# Side-chain replacements in a minibinder for an XRE family transcriptional regulator

Target sequence: MDSVGKRLRGERMRLGLSQPEFAALGGLKHKTQLNYEADVSAPDARYLLALREVGVDIWYVLTGEVSPAVLPADEGDLVDGYRQLNEAGKAAVQGFIATCINTGSMTAGGEGASAPRVKRLAENRRAALDQRMAENVERAMAEVERLKTERAGKTRK

Starting binder sequence: MSEEDEKELAWYKMILKVERDILMEAIENADSEDDLEEVEFALRDYLDAYDLFIEFLKEVEEEQ

Co-folded model of the target and the binder:
Amino acid sequence: MDSVGKRLRGERMRLGLSQPEFAALGGLKHKTQLNYEADVSAPDARYLLALREVGVDIWYVLTGEVSPAVLPADEGDLVDGYRQLNEAGKAAVQGFIATCINTGSMTAGGEGASAPRVKRLAENRRAALDQRMAENVERAMAEVERLKTERAGKTRK
Amino acid sequence: MSEEDEKELAWYKMILKVERDILMEAIENADSEDDLEEVEFALRDYLDAYDLFIEFLKEVEEEQ
Repeated sequence: MDSVGKRLRGERMRLGLSQPEFAALGGLKHKTQLNYEADVSAPDARYLLALREVGVDIWYVLTGEVSPAVLPADEGDLVDGYRQLNEAGKAAVQGFIATCINTGSMTAGGEGASAPRVKRLAENRRAALDQRMAENVERAMAEVERLKTERAGKTRK
Repeated sequence: MSEEDEKELAWYKMILKVERDILMEAIENADSEDDLEEVEFALRDYLDAYDLFIEFLKEVEEEQ
């Protein structure tokens, strides 16, 4: 189920941070982060503003919608490159974009193109997952048991 | 154990169940290398929470 805590966890995973590391960036303790990610309590505004400063999309965390100001990396790279151009260069890029749009075959649009291309890719990935599910589950569970044994040994001398 | 220790124990059991369920879901839904990274991430989260729980148990045992 999609939730504020689940989306918060997703942003943390995108940044590659552990729960205690992420909590520290937001000025909190590990246990408070656990509560937020488990939906036991809602993140407060001070915490969310601190996380925004380190790159968390707090609009997405709160609403489930990606922030309108956030660009995908490839689009951000395009904007950065465009900003480096002089007026002649910018005009050339604008002209090329207009030409691609007017050509029609180079647009992401159309009623046929709105058909579920992304859906078909997801269905293909699901089928591949079904073929590998049992092996992945066994491998991951073995790793969990190995790590639990290592951590138990470190806790007891 | 005090009543406060009993409440904190129940909290840990709930948290560990949540983290375990997330890990199990990630395992069952894995379908690419990116999804396997999600499994490894969820595993780290579970084990970090487990470490916190173990420290709690040590503190309770020392009080007795």

All structures and rankings here are computed predictions, and none reflects a measured affinity.

## Ile15Leu, Asp31Ile and Phe41Asn

How does the starting binder fare with Ile15Leu, Asp31Ile and Phe41Asn?

Result: The variant ranks far lower, and the start remains the running best. No reliable complex is predicted. Phe41, on the binder's second helix, originally covers target Arg12, Met13, Gly16 and Leu17, a patch that a small polar asparagine would probably fill poorly. The replacements also reshape first-helix Ile15, which rests against target Leu34, and alter the loop, so the blame cannot be assigned.

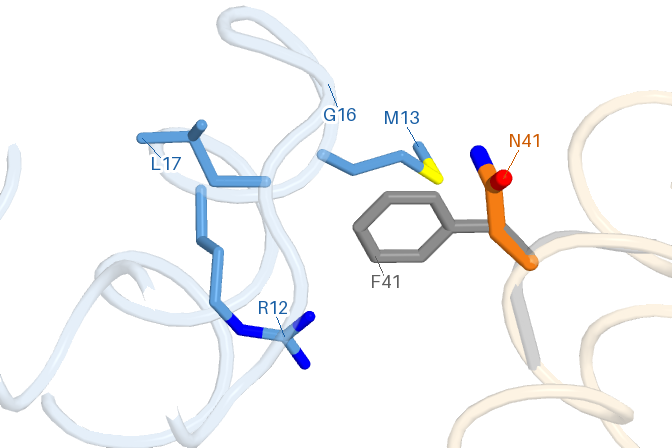
Binder Phe41Asn, with the old side chain gray, the new one orange, and target Arg12, Met13, Gly16 and Leu17 blue. In every panel, a dashed line is a polar contact in that particular model; the text counts only contacts that most of the models share.

## Asp31Gly

What does Asp31Gly do alone in the binder's loop?

Result: The ranking is about level, and the start is kept. Asp31 only grazes target Arg126, and glycine makes no lasting contact as the binder repositions. This aspartate appears to contribute little.

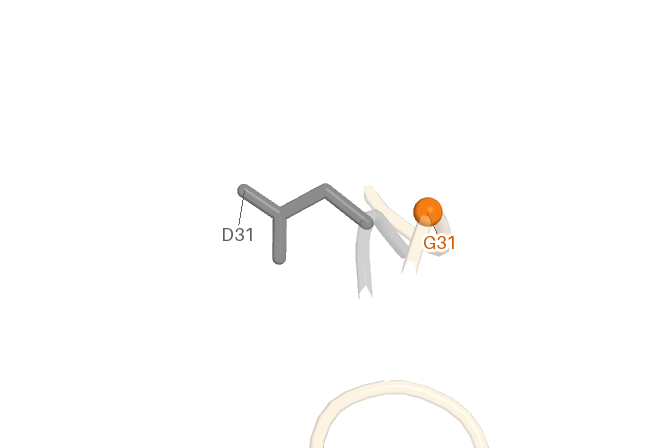
Binder Asp31Gly, with no target residue near enough to draw.

## Ala30Leu, Asp45Gln and Leu47Asp

What follows from Ala30Leu in the loop, with Asp45Gln and Leu47Asp on the second helix?

Result: This combination ranks far below the start and cannot be placed confidently on the target. Of the three original residues, only Asp45 has steady contacts, lying against target Gln19 and forming salt bridges with target Arg9 and Arg12. Neutral glutamine cannot keep those charge pairs. That is a likely cause, although the other replacements could disturb the binder's fold.

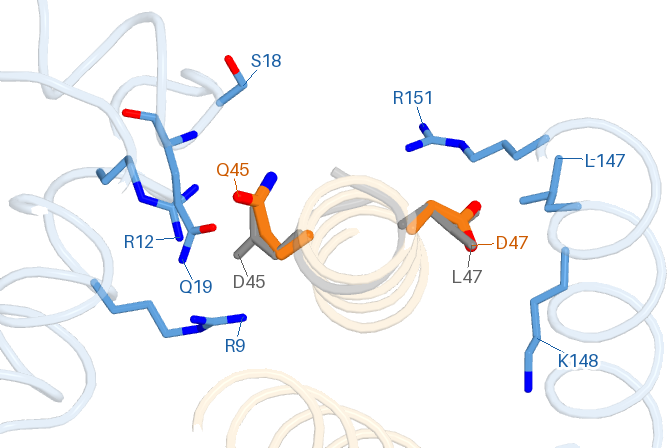
Binder Asp45Gln and Leu47Asp, with target residues including Arg9, Arg12, Ser18 and Gln19.

## Asp31Gly, Arg44Gln and Leu52Tyr

Where does Asp31Gly rank when joined by Arg44Gln and Leu52Tyr?

Result: It falls far lower than the start, with no dependable binding arrangement. Since Asp31Gly alone changes little, suspicion falls on the two second-helix replacements. Binder Arg44 originally hydrogen-bonds to the backbone of target Leu17 and leans on Ser18, while binder Leu52 meets target His30 and Lys31. Glutamine may be too short, or tyrosine too bulky, to do the same job.

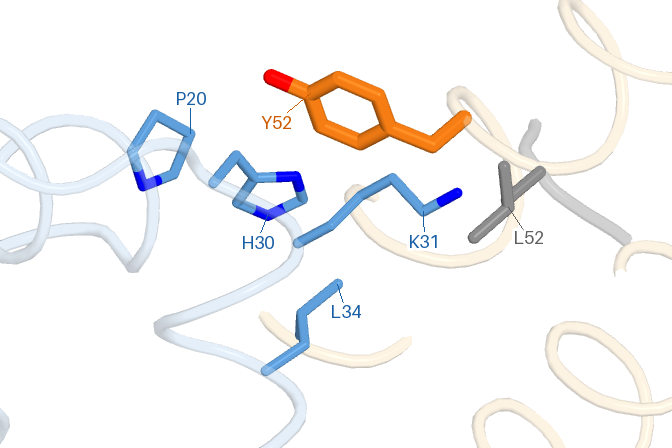
Binder Leu52Tyr beside target Pro20, His30, Lys31 and Leu34.

## Leu23Phe, Arg44Ala and Asp45Ile

How do the nonpolar replacements Leu23Phe, Arg44Ala and Asp45Ile affect the ranking?

Result: They send it far lower, so the start stays. The complex is too uncertain to show new contacts. Binder Leu23 has no regular partner to lose, but alanine and isoleucine cannot reproduce the polar bonds that binder Arg44 and Asp45 make with the target's backbone and arginines. Stripping those bonds plausibly explains the fall.

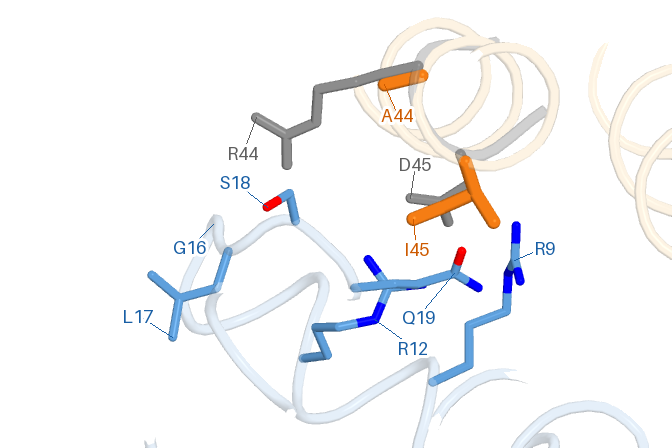
Binder Arg44Ala and Asp45Ile with target Arg9, Arg12 and Gly16 through Gln19.

## Glu8Asp

Does Glu8Asp, which shortens a first-helix side chain but keeps its charge, change the ranking?

Result: The variant ranks lower than the start. Glu8 forms a salt bridge with target Lys31, whereas aspartate, one carbon shorter, only brushes it. The binder moves, bringing its Leu47 against target Asn136 and its Asp48 against target Pro20, without making up the difference. Reach seems to matter here along with charge.

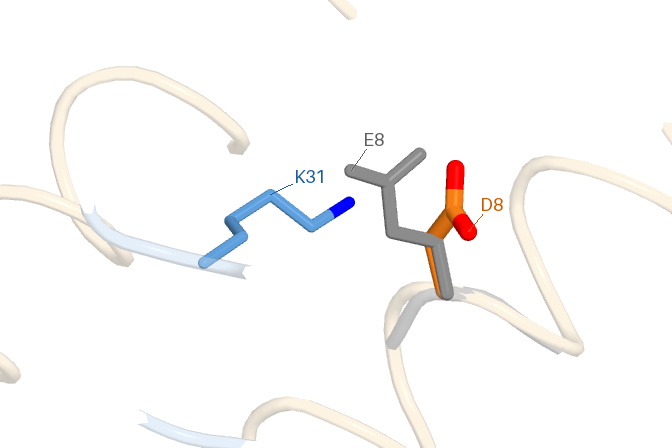
Binder Glu8Asp beside target Lys31.

## Met14Val

What happens with Met14Val on the first helix?

Result: A lower ranking leaves the start in place. The long, flexible methionine lies against target Val40, which the short, branched valine no longer steadily reaches. As the binder resettles, its Leu52 also loses contact with target Lys31. Hydrophobic character alone appears insufficient at position 14.

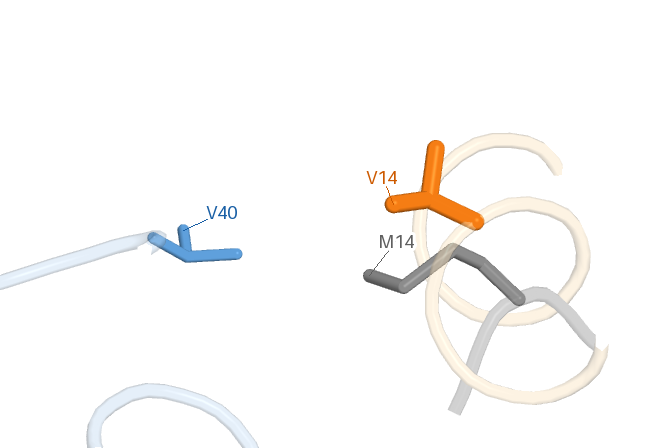
Binder Met14Val beside target Val40.

## Glu19Gln

How does the binder fare when Glu19Gln swaps a first-helix acid for an amide?

Result: It ranks higher and becomes the running best. Binder Glu19 makes a salt bridge with target Arg9 and a hydrogen bond with target Gln19, but it also sits near the negative charge of target Glu37. The new glutamine only lightly contacts target Gln19 and Leu34, while a change in seating brings binder Phe41 against target Arg9. Relief of charge repulsion, perhaps helped by that packing, seems to outweigh the lost bonds.

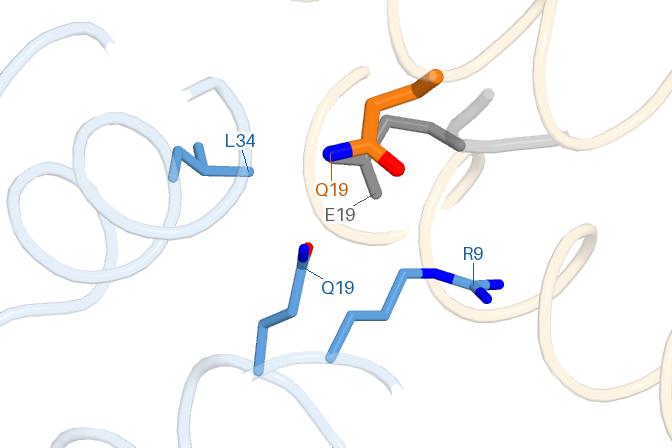
Binder Glu19Gln with target Arg9, Gln19 and Leu34.

## Phe41Ile and Asp45Arg

With Glu19Gln carried forward, what do Phe41Ile and Asp45Arg do?

Result: The pair ranks far lower than the running best, and no trustworthy complex emerges. Arginine puts a positive charge where binder Asp45 pairs with target Arg9 and Arg12, probably turning attraction into repulsion. Isoleucine lacks the broad ring that spans target Arg9, Arg12, Met13 and Gly16. Either replacement could account for the fall.

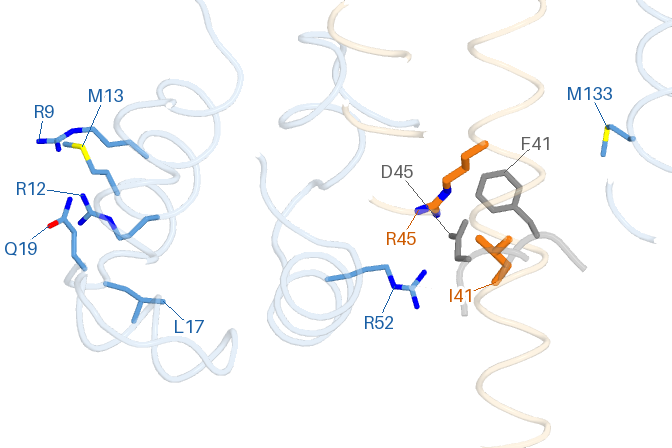
Binder Phe41Ile and Asp45Arg, with target residues including Arg9, Arg12, Met13 and Gln19.

## Glu8Tyr and Leu43Met

Where does a variant with Glu8Tyr and Leu43Met land?

Result: It lands far lower and is set aside. Tyrosine gives up the salt bridge to target Lys31 and finds no stable partner. On the repositioned second helix, Met43 settles against target Asn136 and Ala140, whereas leucine only skims Val137 and Met141. The drop agrees with Glu8Asp in suggesting that the salt bridge matters, though methionine may share responsibility.

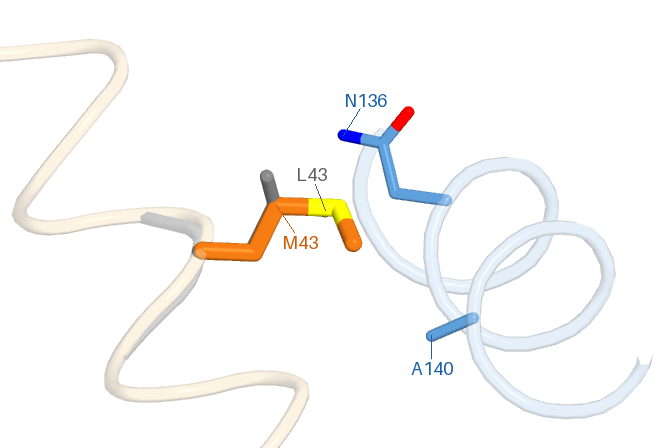
Binder Leu43Met beside target Asn136 and Ala140.

## Tyr12Phe, Gln19Val and Leu43Ile

What is the effect of Tyr12Phe, Gln19Val and Leu43Ile in the binder?

Result: The variant ranks far below the running best. Position 12 loses a faint contact with target Lys31, position 43 loses those with target Val137 and Met141, and Val19 grazes target Leu34 but no longer target Gln19. The binder also moves, separating its Phe41 from target Arg9. Position 19 may prefer a neutral polar group, but these modest changes do not clearly explain so large a drop.

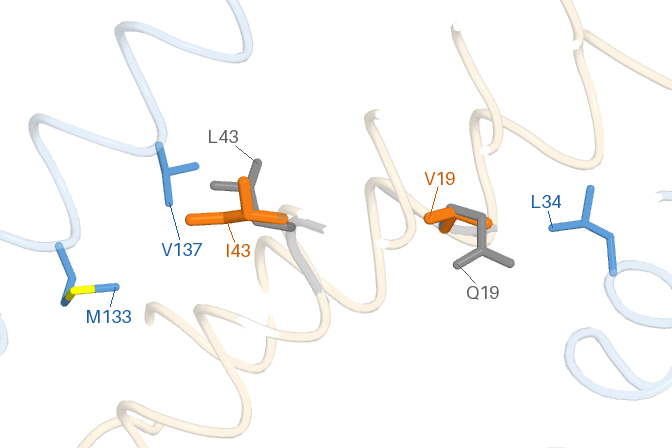
Binder Leu43Ile and Gln19Val with target Leu34, Met133 and Val137.

## Ile22Tyr, Phe41Gln and Leu47Phe

How do Ile22Tyr, Phe41Gln and Leu47Phe compare with the running best?

Result: Together they rank lower and are not kept. Tyr22 retains isoleucine's contact with target Arg9, adds Lys6 and hydrogen-bonds to the backbone of Glu37. Phe47 keeps target Ala140 and adds Arg139, and in the altered arrangement binder Val18 meets target Ala38. Gln41, however, holds only target Met13 from the patch that phenylalanine covers. Losing the ring may cost more than the added contacts supply.

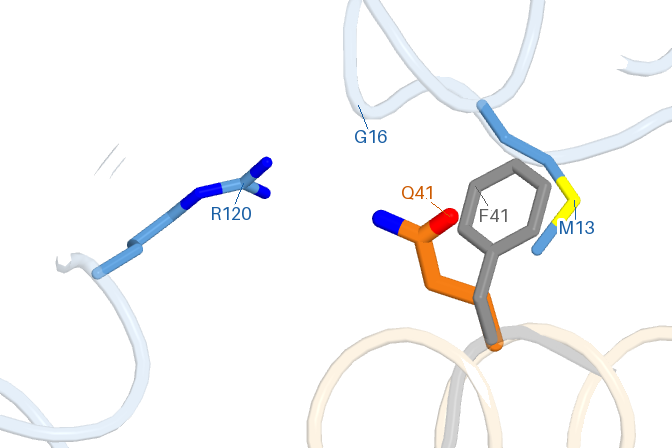
Binder Phe41Gln with target Met13, Gly16 and Arg120.

## Glu33Pro, Leu36Met and Ile54Lys

What comes of Glu33Pro, Leu36Met and Ile54Lys along the second helix?

Result: The ranking is higher, and all three join Glu19Gln in the running best. The binder sits differently, but none of these positions consistently touches the target before or after, so contacts do not explain the gain. Proline can suit the beginning of a helix and lysine an exposed surface, making an indirect effect possible.

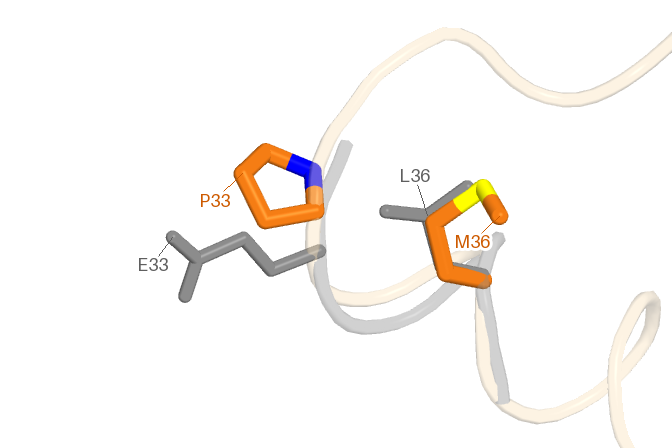
Binder Leu36Met and Glu33Pro, with no target residue near enough to draw.

## Ile15Thr and Asp34Glu

How does this running best respond to Ile15Thr and Asp34Glu?

Result: The variant ranks far lower and is dropped. Threonine still meets target Leu34, and binder position 34 has no steady partner with either acid. A change in placement even presses binder Gln19 against target Leu34 and binder Asp48 against target Pro20. The contacts offer no clear cause, though a smaller, polar threonine may match leucine less well than isoleucine does.

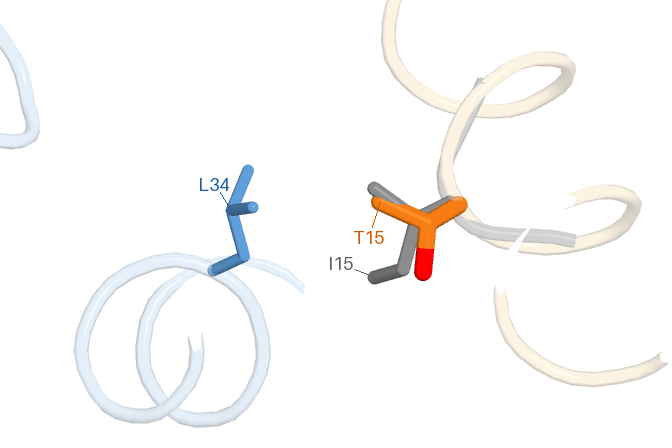
Binder Ile15Thr beside target Leu34.

## Ile15Trp

What does Ile15Trp do by itself?

Result: It ranks far below the running best, leaving the binder without a reliable placement. Isoleucine fits against target Leu34, and tryptophan, though also hydrophobic, is much larger. The site probably lacks room for its rigid double ring. Leucine and threonine here also accompany large drops, but only this variant isolates the position.

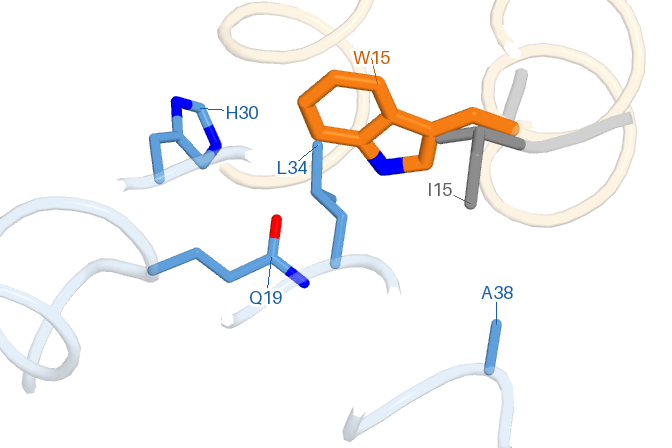
Binder Ile15Trp with target Gln19, His30, Leu34 and Ala38.

## Glu38Arg and Ala49Met

Where do Glu38Arg and Ala49Met, both on the second helix, leave the design?

Result: They leave it far lower, and neither is retained. No convincing complex is predicted. In the running best, Glu38 lies along target Met13, and Ala49 tucks against target Leu34. Methionine may crowd that space, while arginine adds positive charge near a target helix that already carries Arg9 and Arg12. The two effects cannot be separated.

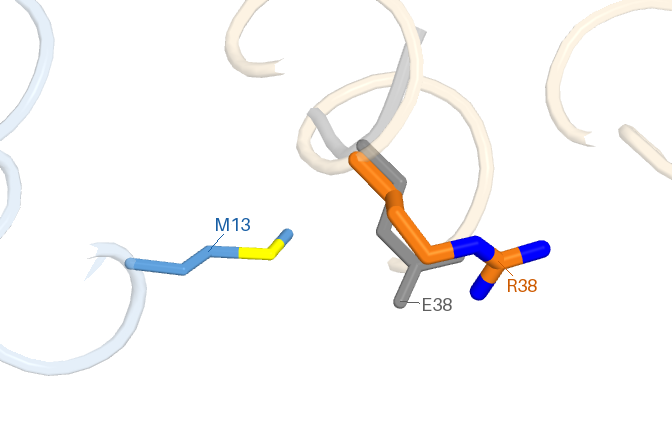
Binder Glu38Arg beside target Met13.

## Val18His and Glu55Asp

How does the binder rank with Val18His on the first helix and Glu55Asp on the second?

Result: This variant ranks higher and takes over as the running best. Val18 has no persistent contact in the preceding best, whereas His18 rests against target Ala38 as the binder adjusts its position. Neither acid at position 55 steadily engages the target. Histidine's longer reach is the more visible explanation, although it is not tested alone.

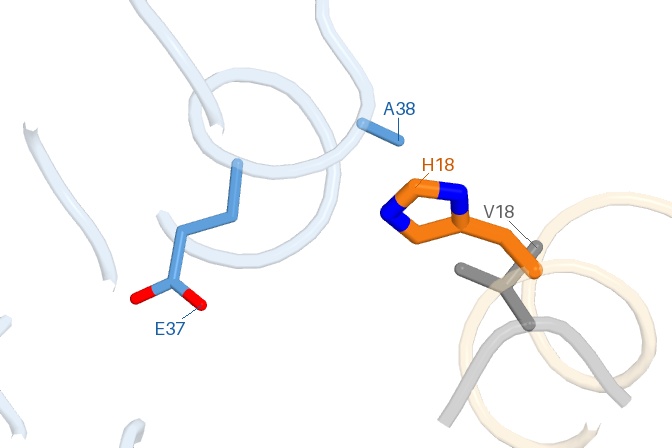
Binder Val18His beside target Glu37 and Ala38.

## Glu19Gln, Glu33Pro, Leu36Met, Ile54Lys, Val18His and Glu55Asp together

The overall best carries these six replacements, ranks far higher than the start and has a confidently predicted interface.

Final binder sequence: MSEEDEKELAWYKMILKHQRDILMEAIENADSPDDMEEVEFALRDYLDAYDLFKDFLKEVEEEQ

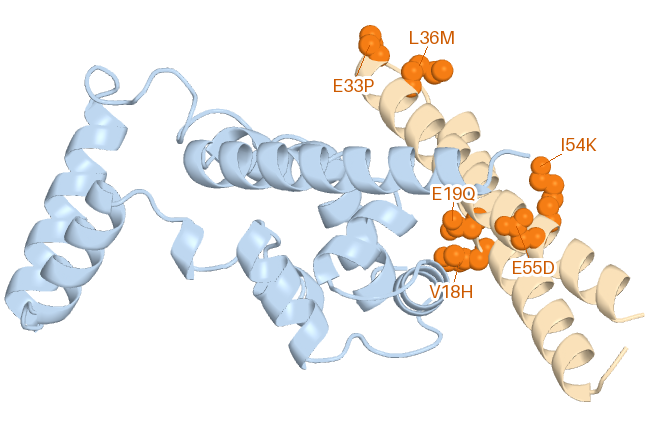
The whole final complex, with the target pale blue, the binder pale orange and side chains that differ from the start as orange spheres.

On the binder's first helix, the predictions favor a long acidic Glu8 for target Lys31, a long nonpolar Met14 for target Val40, and a compact hydrophobic Ile15 for target Leu34. At position 19 they prefer neutral glutamine, which finally hydrogen-bonds to target Gln19, over an acid near target Glu37. Binder His18 meets target Ala38, and binder Ile22 meets target Arg9. Binder Trp11, never varied, spans target Lys31, Leu34 and Asn35 and hydrogen-bonds to the last.

On the second helix, the favored designs keep aromatic Phe41 over target Arg9, Arg12, Met13, Gly16 and Leu17, and acidic Asp45 paired with the two arginines. Binder Arg44 reaches target Ser18 and the backbone of Gly16, while binder Glu38, small Ala49 and aliphatic Leu52 meet target Met13, Leu34 and His30, respectively. These preferences are less certain because they come from combined replacements.

The predictions disfavor shortening positions 8 or 14 and putting a bulky ring at 15. More tentatively, they also argue against removing the ring at 41 or the negative charge at 45, and against giving up established contacts to gain new ones elsewhere.